Researcher: The target is a DUF4142 domain-containing protein from Alphaproteobacteria.

Target sequence: MKHATVAAAFFGAMILLAGCGQGKVEGKDISASSSAKDIGKAYVAELTRIADALETVEDEASARAAAADIRKAADGLKNMEEELGGEISGIKAMQIFGSNYQQLADAQLRMMTALTQLQAEHPELMEIIGEETDRLGQ

Starting binder: NKNKKFLKILEKARSINVRAVENGPDKEVFFEDVDEFKDVFDEAKKKVDDDDEDKFIASLLKLLYKLLIPFGEAFIEKDD

Modeller: All structures and effects on binding here are computed predictions, not laboratory measurements.

Researcher: The binder's Gly72, in helix 3, has no stable contact with the target. What does Gly72→Gln do?

Modeller: It is expected to help, and this design becomes the parent for further mutations. Gln72 makes no stable contact either, so the effect is probably indirect: binder Phe30, for example, shifts from target Tyr101 to Phe97.

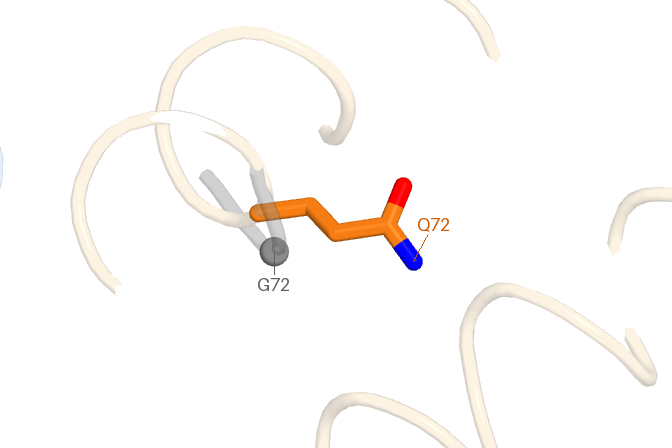
Gly72→Gln, with the old binder laid onto the new pose: old side chains are gray, new ones orange and target residues blue, though none is close enough here. Throughout, dashed lines are the polar contacts of just the one model drawn; only those that persist from model to model count as bonds in the text.

Researcher: And Phe6→Asn + Asp35→Lys? Neither original residue holds a target contact.

Modeller: The design ranks higher and becomes the parent. Asn6 rests against target Gln119, which also gains a hydrogen bond from binder Asn3, while Lys35 stays off the interface. Asn6 may suit this polar patch, but the two mutations' effects cannot be separated.

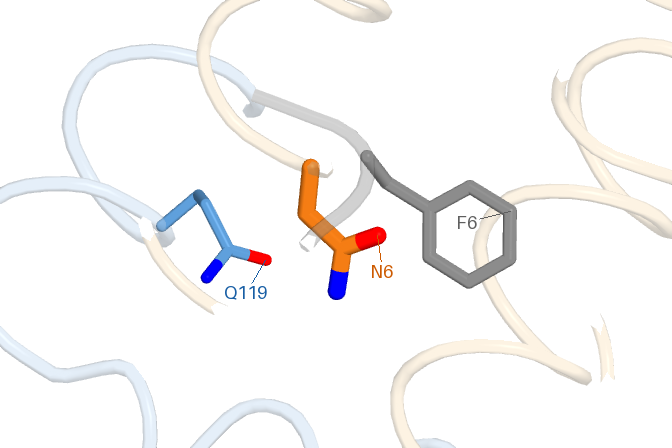
Phe6→Asn beside target Gln119.

Researcher: What about Leu10→Arg + Val18→Ile + Lys55→Trp + Ala74→Tyr? Leu10 touches target Leu115, Thr116 and Gln119, Val18 target Leu109, and Ala74 target Met94. Lys55 has no steady partner.

Modeller: This is far less likely to bind, by the model, and is dropped. No reliable complex emerges. Burying arginine's charge or crowding position 74 could be responsible.

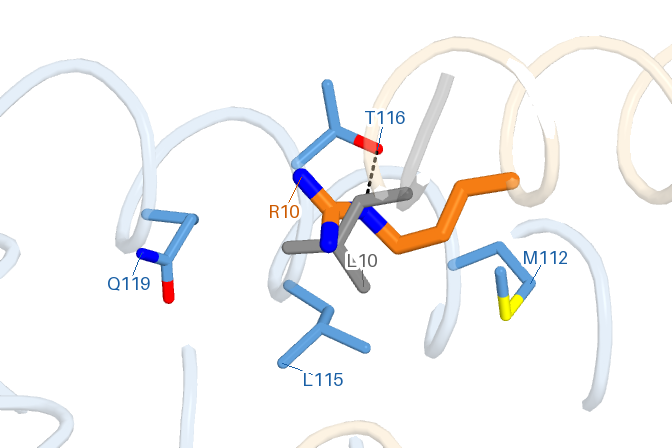
Leu10→Arg with target Met112, Leu115, Thr116 and Gln119.

Researcher: Binder Lys66 forms a salt bridge with target Glu81. How does Lys66→Glu fare?

Modeller: It is predicted to bind better and is kept. Glu66 now sits near the like charge of target Glu81, which would normally repel it. Binder Leu60 gains contact with target Met111, but the local contacts don't explain the improvement.

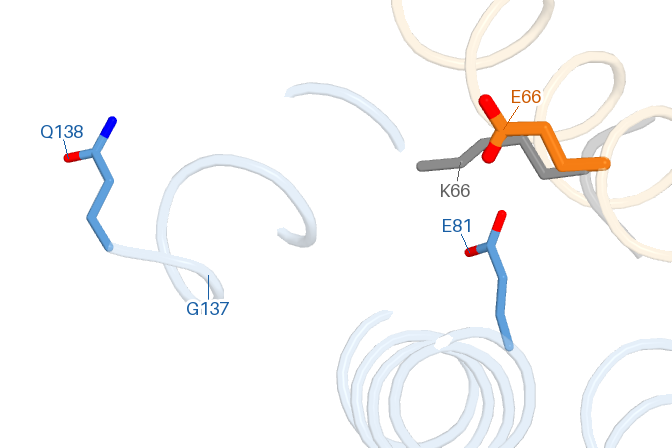
Lys66→Glu with target Glu81, Gly137 and Gln138.

Researcher: Take Asn17→Val + Phe56→Leu + Leu64→Phe + Ala74→Val. On the target, Asn17 meets Gln108 and Leu109; Phe56 meets Ile70, Met126, Ile129 and Gly130; Leu64 meets Gln108, Met111 and Met112; and Ala74 meets Gly90, Ala93 and Met94.

Modeller: That design ranks far lower, so the parent stays. The binder cannot be placed with confidence. Reshaping several packed side chains together may spoil the fit.

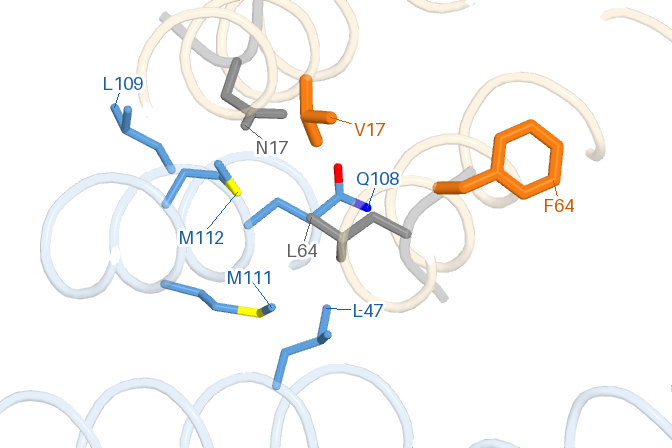
Leu64→Phe and Asn17→Val laid onto the parent's pose, with target Leu47, Gln108, Leu109, Met111 and Met112.

Researcher: What of Arg14→Ile + Asp52→His + Glu53→Asn + Leu63→Phe? Arg14 hydrogen-bonds to target Thr113, and Glu53 to target Gln119. Asp52 lies against target Gly130 and Glu131, and Leu63 against target Leu77.

Modeller: The set is expected to hurt and is not kept. His52 gains a hydrogen bond to target Asp134, while Asn53 and Phe63 retain the partners you name. Ile14 cannot make arginine's hydrogen bond, a plausible but unproven cause.

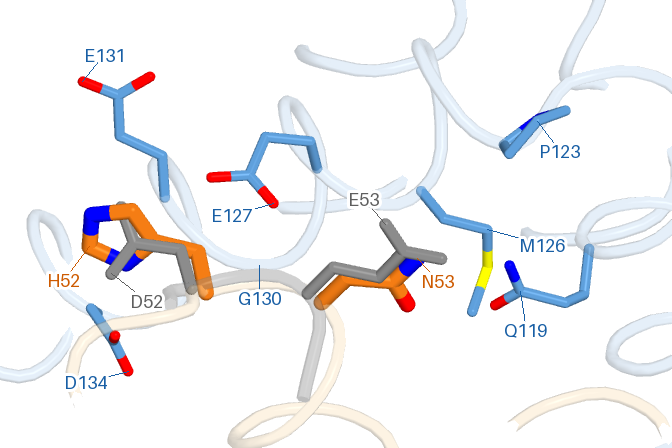
Asp52→His and Glu53→Asn with target Gln119, Met126, Glu127, Gly130, Glu131 and Asp134.

Researcher: And Leu63→Gln + Leu64→Gln + Pro70→Tyr? Leu63 touches target Leu77, Leu64 target Gln108, Met111 and Met112, and Pro70 target Leu84.

Modeller: This is more likely to bind, by the model, and becomes the parent. Both glutamines keep the leucines' partners, Tyr70 reaches target Ile88 and Phe97, and binder Phe30 returns to target Tyr101. Replacing proline may steady helix 3 while adding aromatic packing, though no design isolates that change.

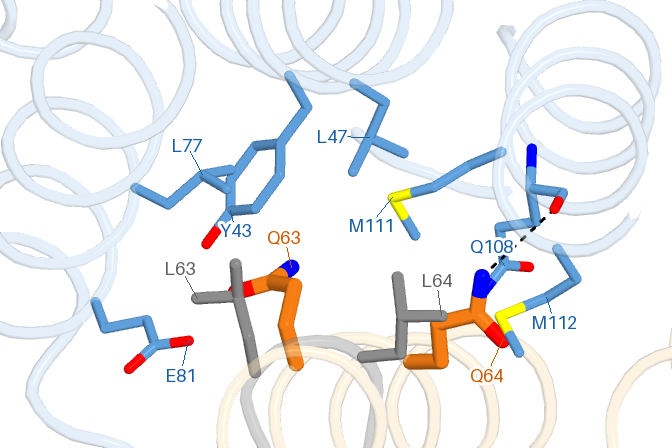
Leu64→Gln and Leu63→Gln with target Tyr43, Leu47, Leu77, Glu81, Gln108, Met111 and Met112.

Researcher: Consider Glu66→Ala + Phe71→Met + Ala74→Met + Phe75→Glu. Glu66 is near target Glu81, and Ala74 touches target Ala93 and Met94. The phenylalanines cover target Tyr101 and its surroundings.

Modeller: It is predicted to bind far worse and is discarded. Glu75 loses hold of the target, Met71 lacks the contact with target Phe97, Met74 keeps its partners, and Ala66 meets target Phe10. Trading a ring for a charge beside this nonpolar patch may contribute.

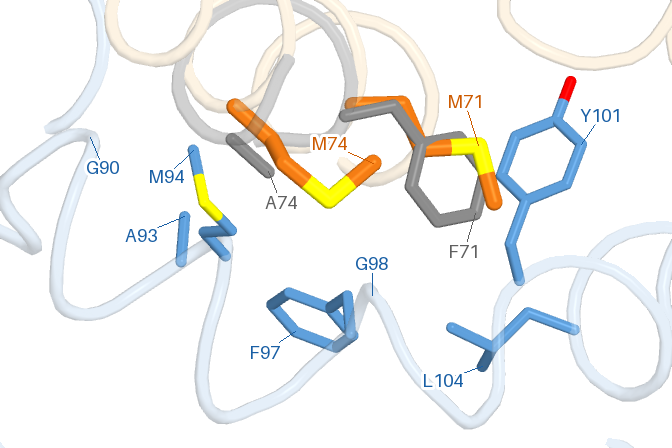
Ala74→Met and Phe71→Met with target Ala93, Met94, Phe97, Tyr101 and Leu104.

Researcher: Binder Phe30, in helix 2, leans on target Tyr101. What happens with Phe30→Glu?

Modeller: It ranks lower, so Phe30 stays. Glu30 has no lasting target contact, and binder Phe75 loses target Met94 and Gly98. The ring probably supports the packing around it.

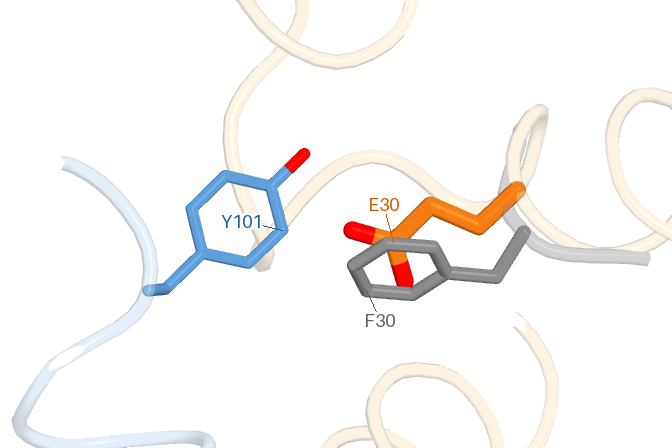
Phe30→Glu beside target Tyr101.

Researcher: In helix 1, binder Val21 sits against target Ala105 and Leu109. How about Val21→Lys?

Modeller: That is expected to hurt greatly and is rejected. Lys21 lies against target Gln102 instead, and binder Asn17 and Pro25 lose contacts. A long, charged side chain seems ill suited to this small hydrophobic spot.

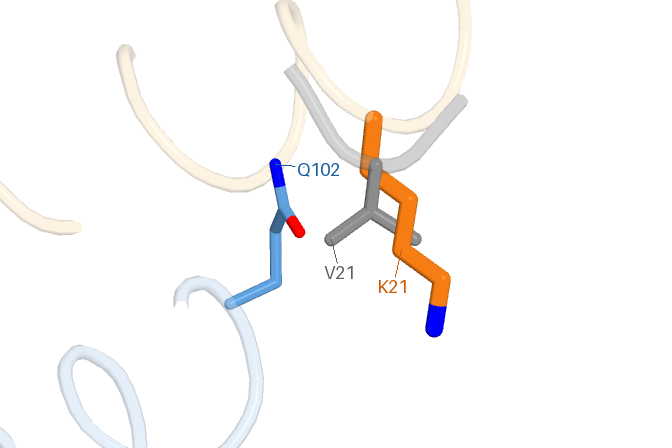
Val21→Lys near target Gln102, with the old binder laid onto the new pose.

Researcher: What about Ala13→Gly + Asp52→Ala + Gln63→Leu + Phe71→Ile? Ala13 grazes target Met112, and Asp52 lies by target Gly130, Glu131 and Asp134. Gln63 touches target Leu77, and Phe71 target Phe97, Tyr101 and Leu104.

Modeller: The design is predicted to bind better and becomes the parent. The restored Leu63 adds target Leu47, Ile71 keeps target Tyr101 and Leu104, and Gly13 remains marginal. Ala52 removes a negative charge beside target Asp134, which now forms a salt bridge with binder Lys55. Less repulsion and better hydrophobic packing may both contribute.

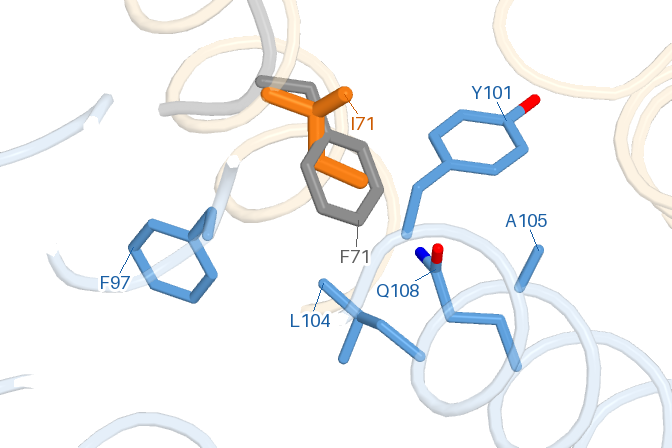
Phe71→Ile with target Phe97, Tyr101, Leu104, Ala105 and Gln108.

Researcher: Binder Leu7 contacts target Gln119 and Ala120. What does Leu7→Arg do?

Modeller: It ranks about level, and the parent stays. Arg7 keeps both contacts, perhaps because its long carbon stem can stand in for leucine.

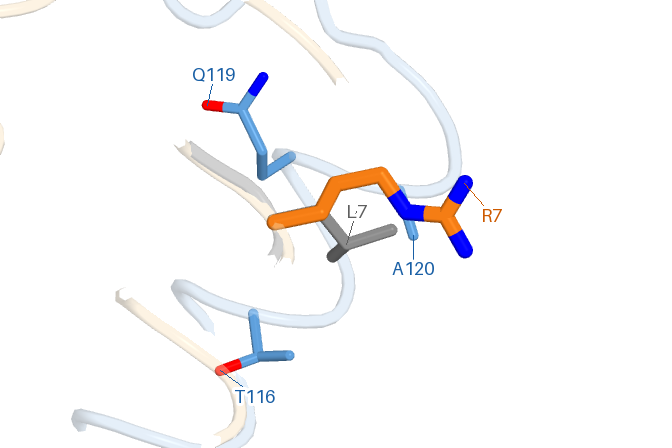
Leu7→Arg with target Thr116, Gln119 and Ala120.

Researcher: And Glu11→Val + Arg14→Gln + Gln64→Phe? Glu11 brushes target Thr116, and Arg14 hydrogen-bonds to target Thr113. Gln64 hydrogen-bonds to target Gln108 and lies against target Met111 and Met112.

Modeller: This is much less likely to bind, by the model, and is dropped. There is no dependable pose to inspect. Phenylalanine lacks glutamine's hydrogen-bonding amide and may be too bulky at position 64. Both designs containing it there fare badly, but both carry other mutations.

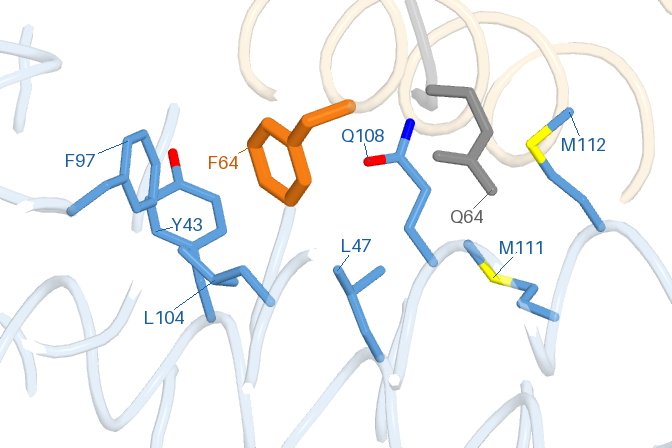
Gln64→Phe with target Tyr43, Leu47, Phe97, Leu104, Gln108, Met111 and Met112.

Researcher: How does Val18→Lys + Phe56→Trp fare? Val18 touches target Leu109, and Phe56 sits among target Ile70, Met126, Ile129 and Gly130.

Modeller: Predicted binding is about unchanged, so neither is adopted. Lys18 still touches target Leu109. Trp56 exchanges target Ile70 and Ile129 for Thr133 and Asp134, and gains and losses across the interface may cancel.

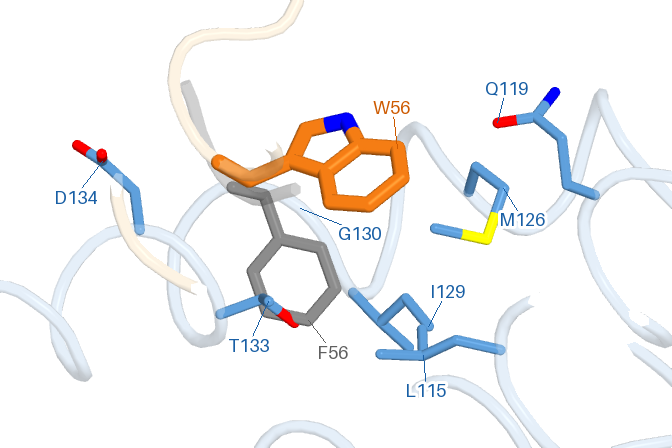
Phe56→Trp with target Met126, Ile129, Gly130, Thr133 and Asp134.

Researcher: What about Phe56→Lys, starting from that same hydrophobic patch?

Modeller: It is predicted to bind worse, and Phe56 stays. Lys56 forms a salt bridge with target Glu127 but leaves target Ile70, Met126 and Ile129. The charge pair apparently cannot repay the lost packing.

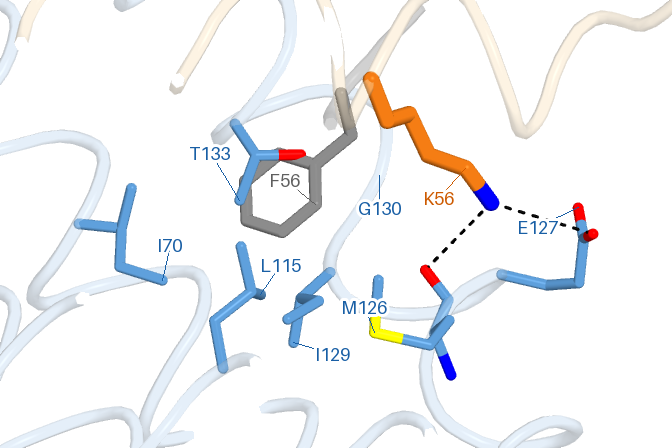
Phe56→Lys with target Ile70, Met126, Glu127, Ile129 and Gly130.

Researcher: And Phe30→Ser, where the binder's ring meets target Tyr101?

Modeller: It ranks far lower and is discarded, with no trustworthy placement on the target. Together with the glutamate result, this suggests position 30 needs nonpolar bulk, whether for that contact or for the binder's own fold.

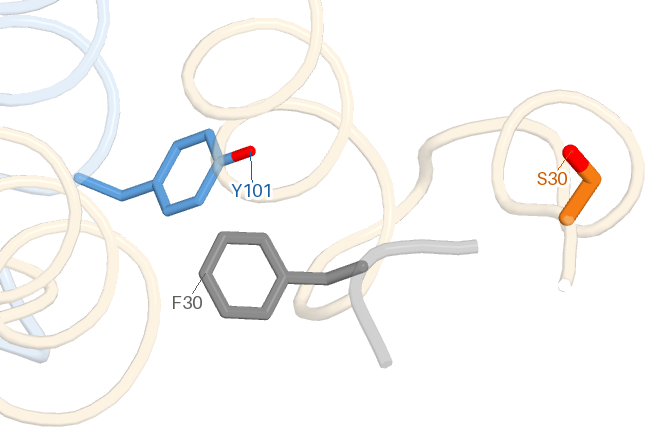
Phe30→Ser laid onto the parent's pose, with target Tyr101.

Researcher: Binder Ala52 rests on target Gly130 and Glu131. What does Ala52→Met do?

Modeller: It is expected to make little difference, so alanine stays. Met52 also reaches target Asp134, but binder Lys55 loses its salt bridge there, possibly an even trade.

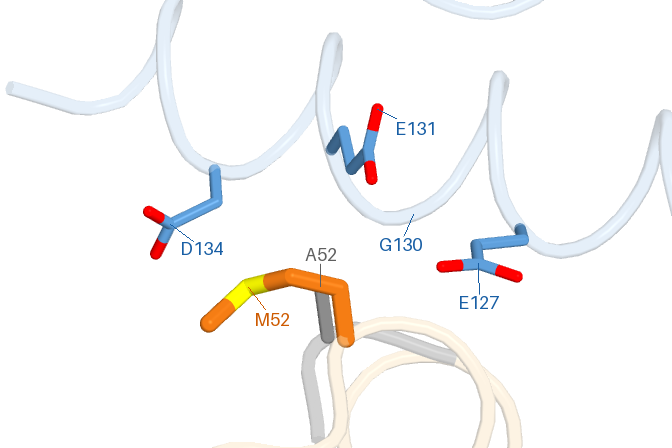
Ala52→Met with target Glu127, Gly130, Glu131 and Asp134.

Researcher: Take Glu11→Phe + Val21→Ile + Phe56→Tyr. Glu11 skims target Thr116, Val21 contacts target Gln102, Ala105 and Leu109, and Phe56 occupies the patch around target Ile129.

Modeller: Together they are expected to hurt badly and are not kept. No convincing complex is predicted, so contacts cannot identify the cause. Each side chain grows, making crowding one possibility.

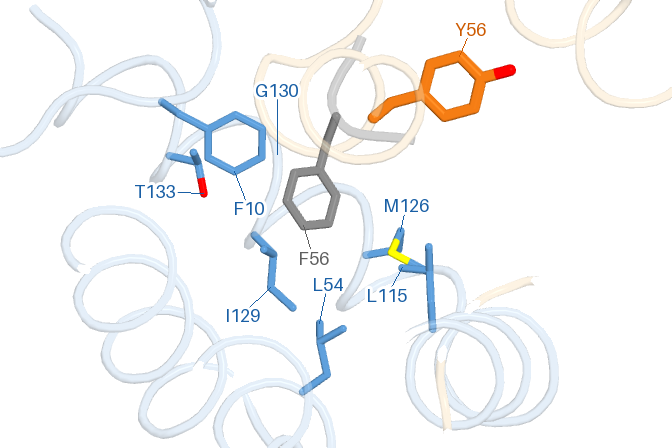
Phe56→Tyr laid onto the parent's pose, with target Phe10, Leu54, Leu115, Met126, Ile129, Gly130 and Thr133.

Researcher: Binder Asn17 touches target Gln108 and Leu109. What about Asn17→Val alone?

Modeller: It is about as likely to bind, by the model, and the parent stays. Val17 adds target Met112, perhaps offset by binder Ala20 and Gly24 losing backbone hydrogen bonds to target Tyr101. This mutation alone probably does not explain the earlier steep fall of a design containing it.

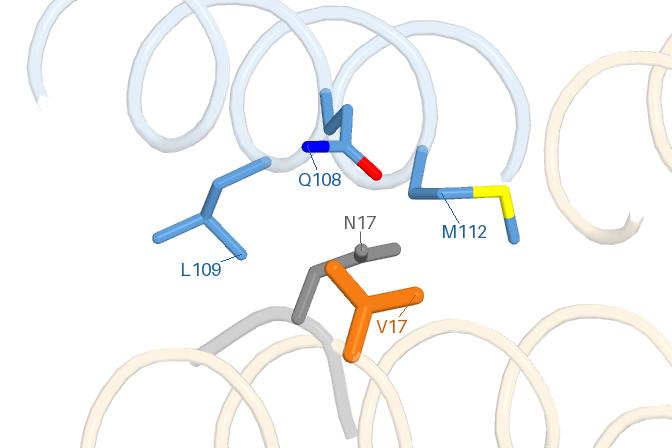
Asn17→Val with target Gln108, Leu109 and Met112.

Researcher: Which design is best overall?

Modeller: The current parent, which ranks far higher than the start and has a confidently predicted interface. It carries Phe6→Asn + Ala13→Gly + Asp35→Lys + Asp52→Ala + Leu64→Gln + Lys66→Glu + Pro70→Tyr + Phe71→Ile + Gly72→Gln.

Its sequence: NKNKKNLKILEKGRSINVRAVENGPDKEVFFEDVKEFKDVFDEAKKKVDDDAEDKFIASLLKLQYELLIYIQEAFIEKDD

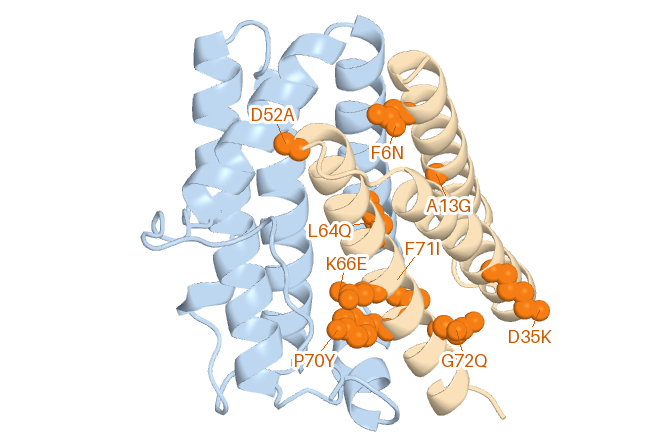
The final complex, with the target pale blue, the binder pale orange and side chains that differ from the start as orange spheres.

Researcher: What does this target want from a binder?

Modeller: The predictions favor a largely hydrophobic face on binder helices 1 and 3, supported by helix 2. Single mutations give the clearest evidence: compact Val21 against target Ala105 and Leu109, aromatic Phe30 against target Tyr101, and a large nonpolar ring at binder position 56 beside target Met126.

Combined mutations suggest, less firmly, keeping leucines at binder positions 10 and 63, Tyr70 against target Ile88 and Phe97, small Ala74 and aromatic Phe75. They also favor hydrogen bonds from binder Arg14 to target Thr113 and from binder Gln64 to target Gln108, with an uncharged binder residue 52 beside the target's acidic Glu131 and Asp134.

Binder positions 7, 17 and 18 appear more tolerant. The predictions favor avoiding charge at binder positions 21, 30 and 56, a small polar residue at 30 and, tentatively, a bulky ring at 64.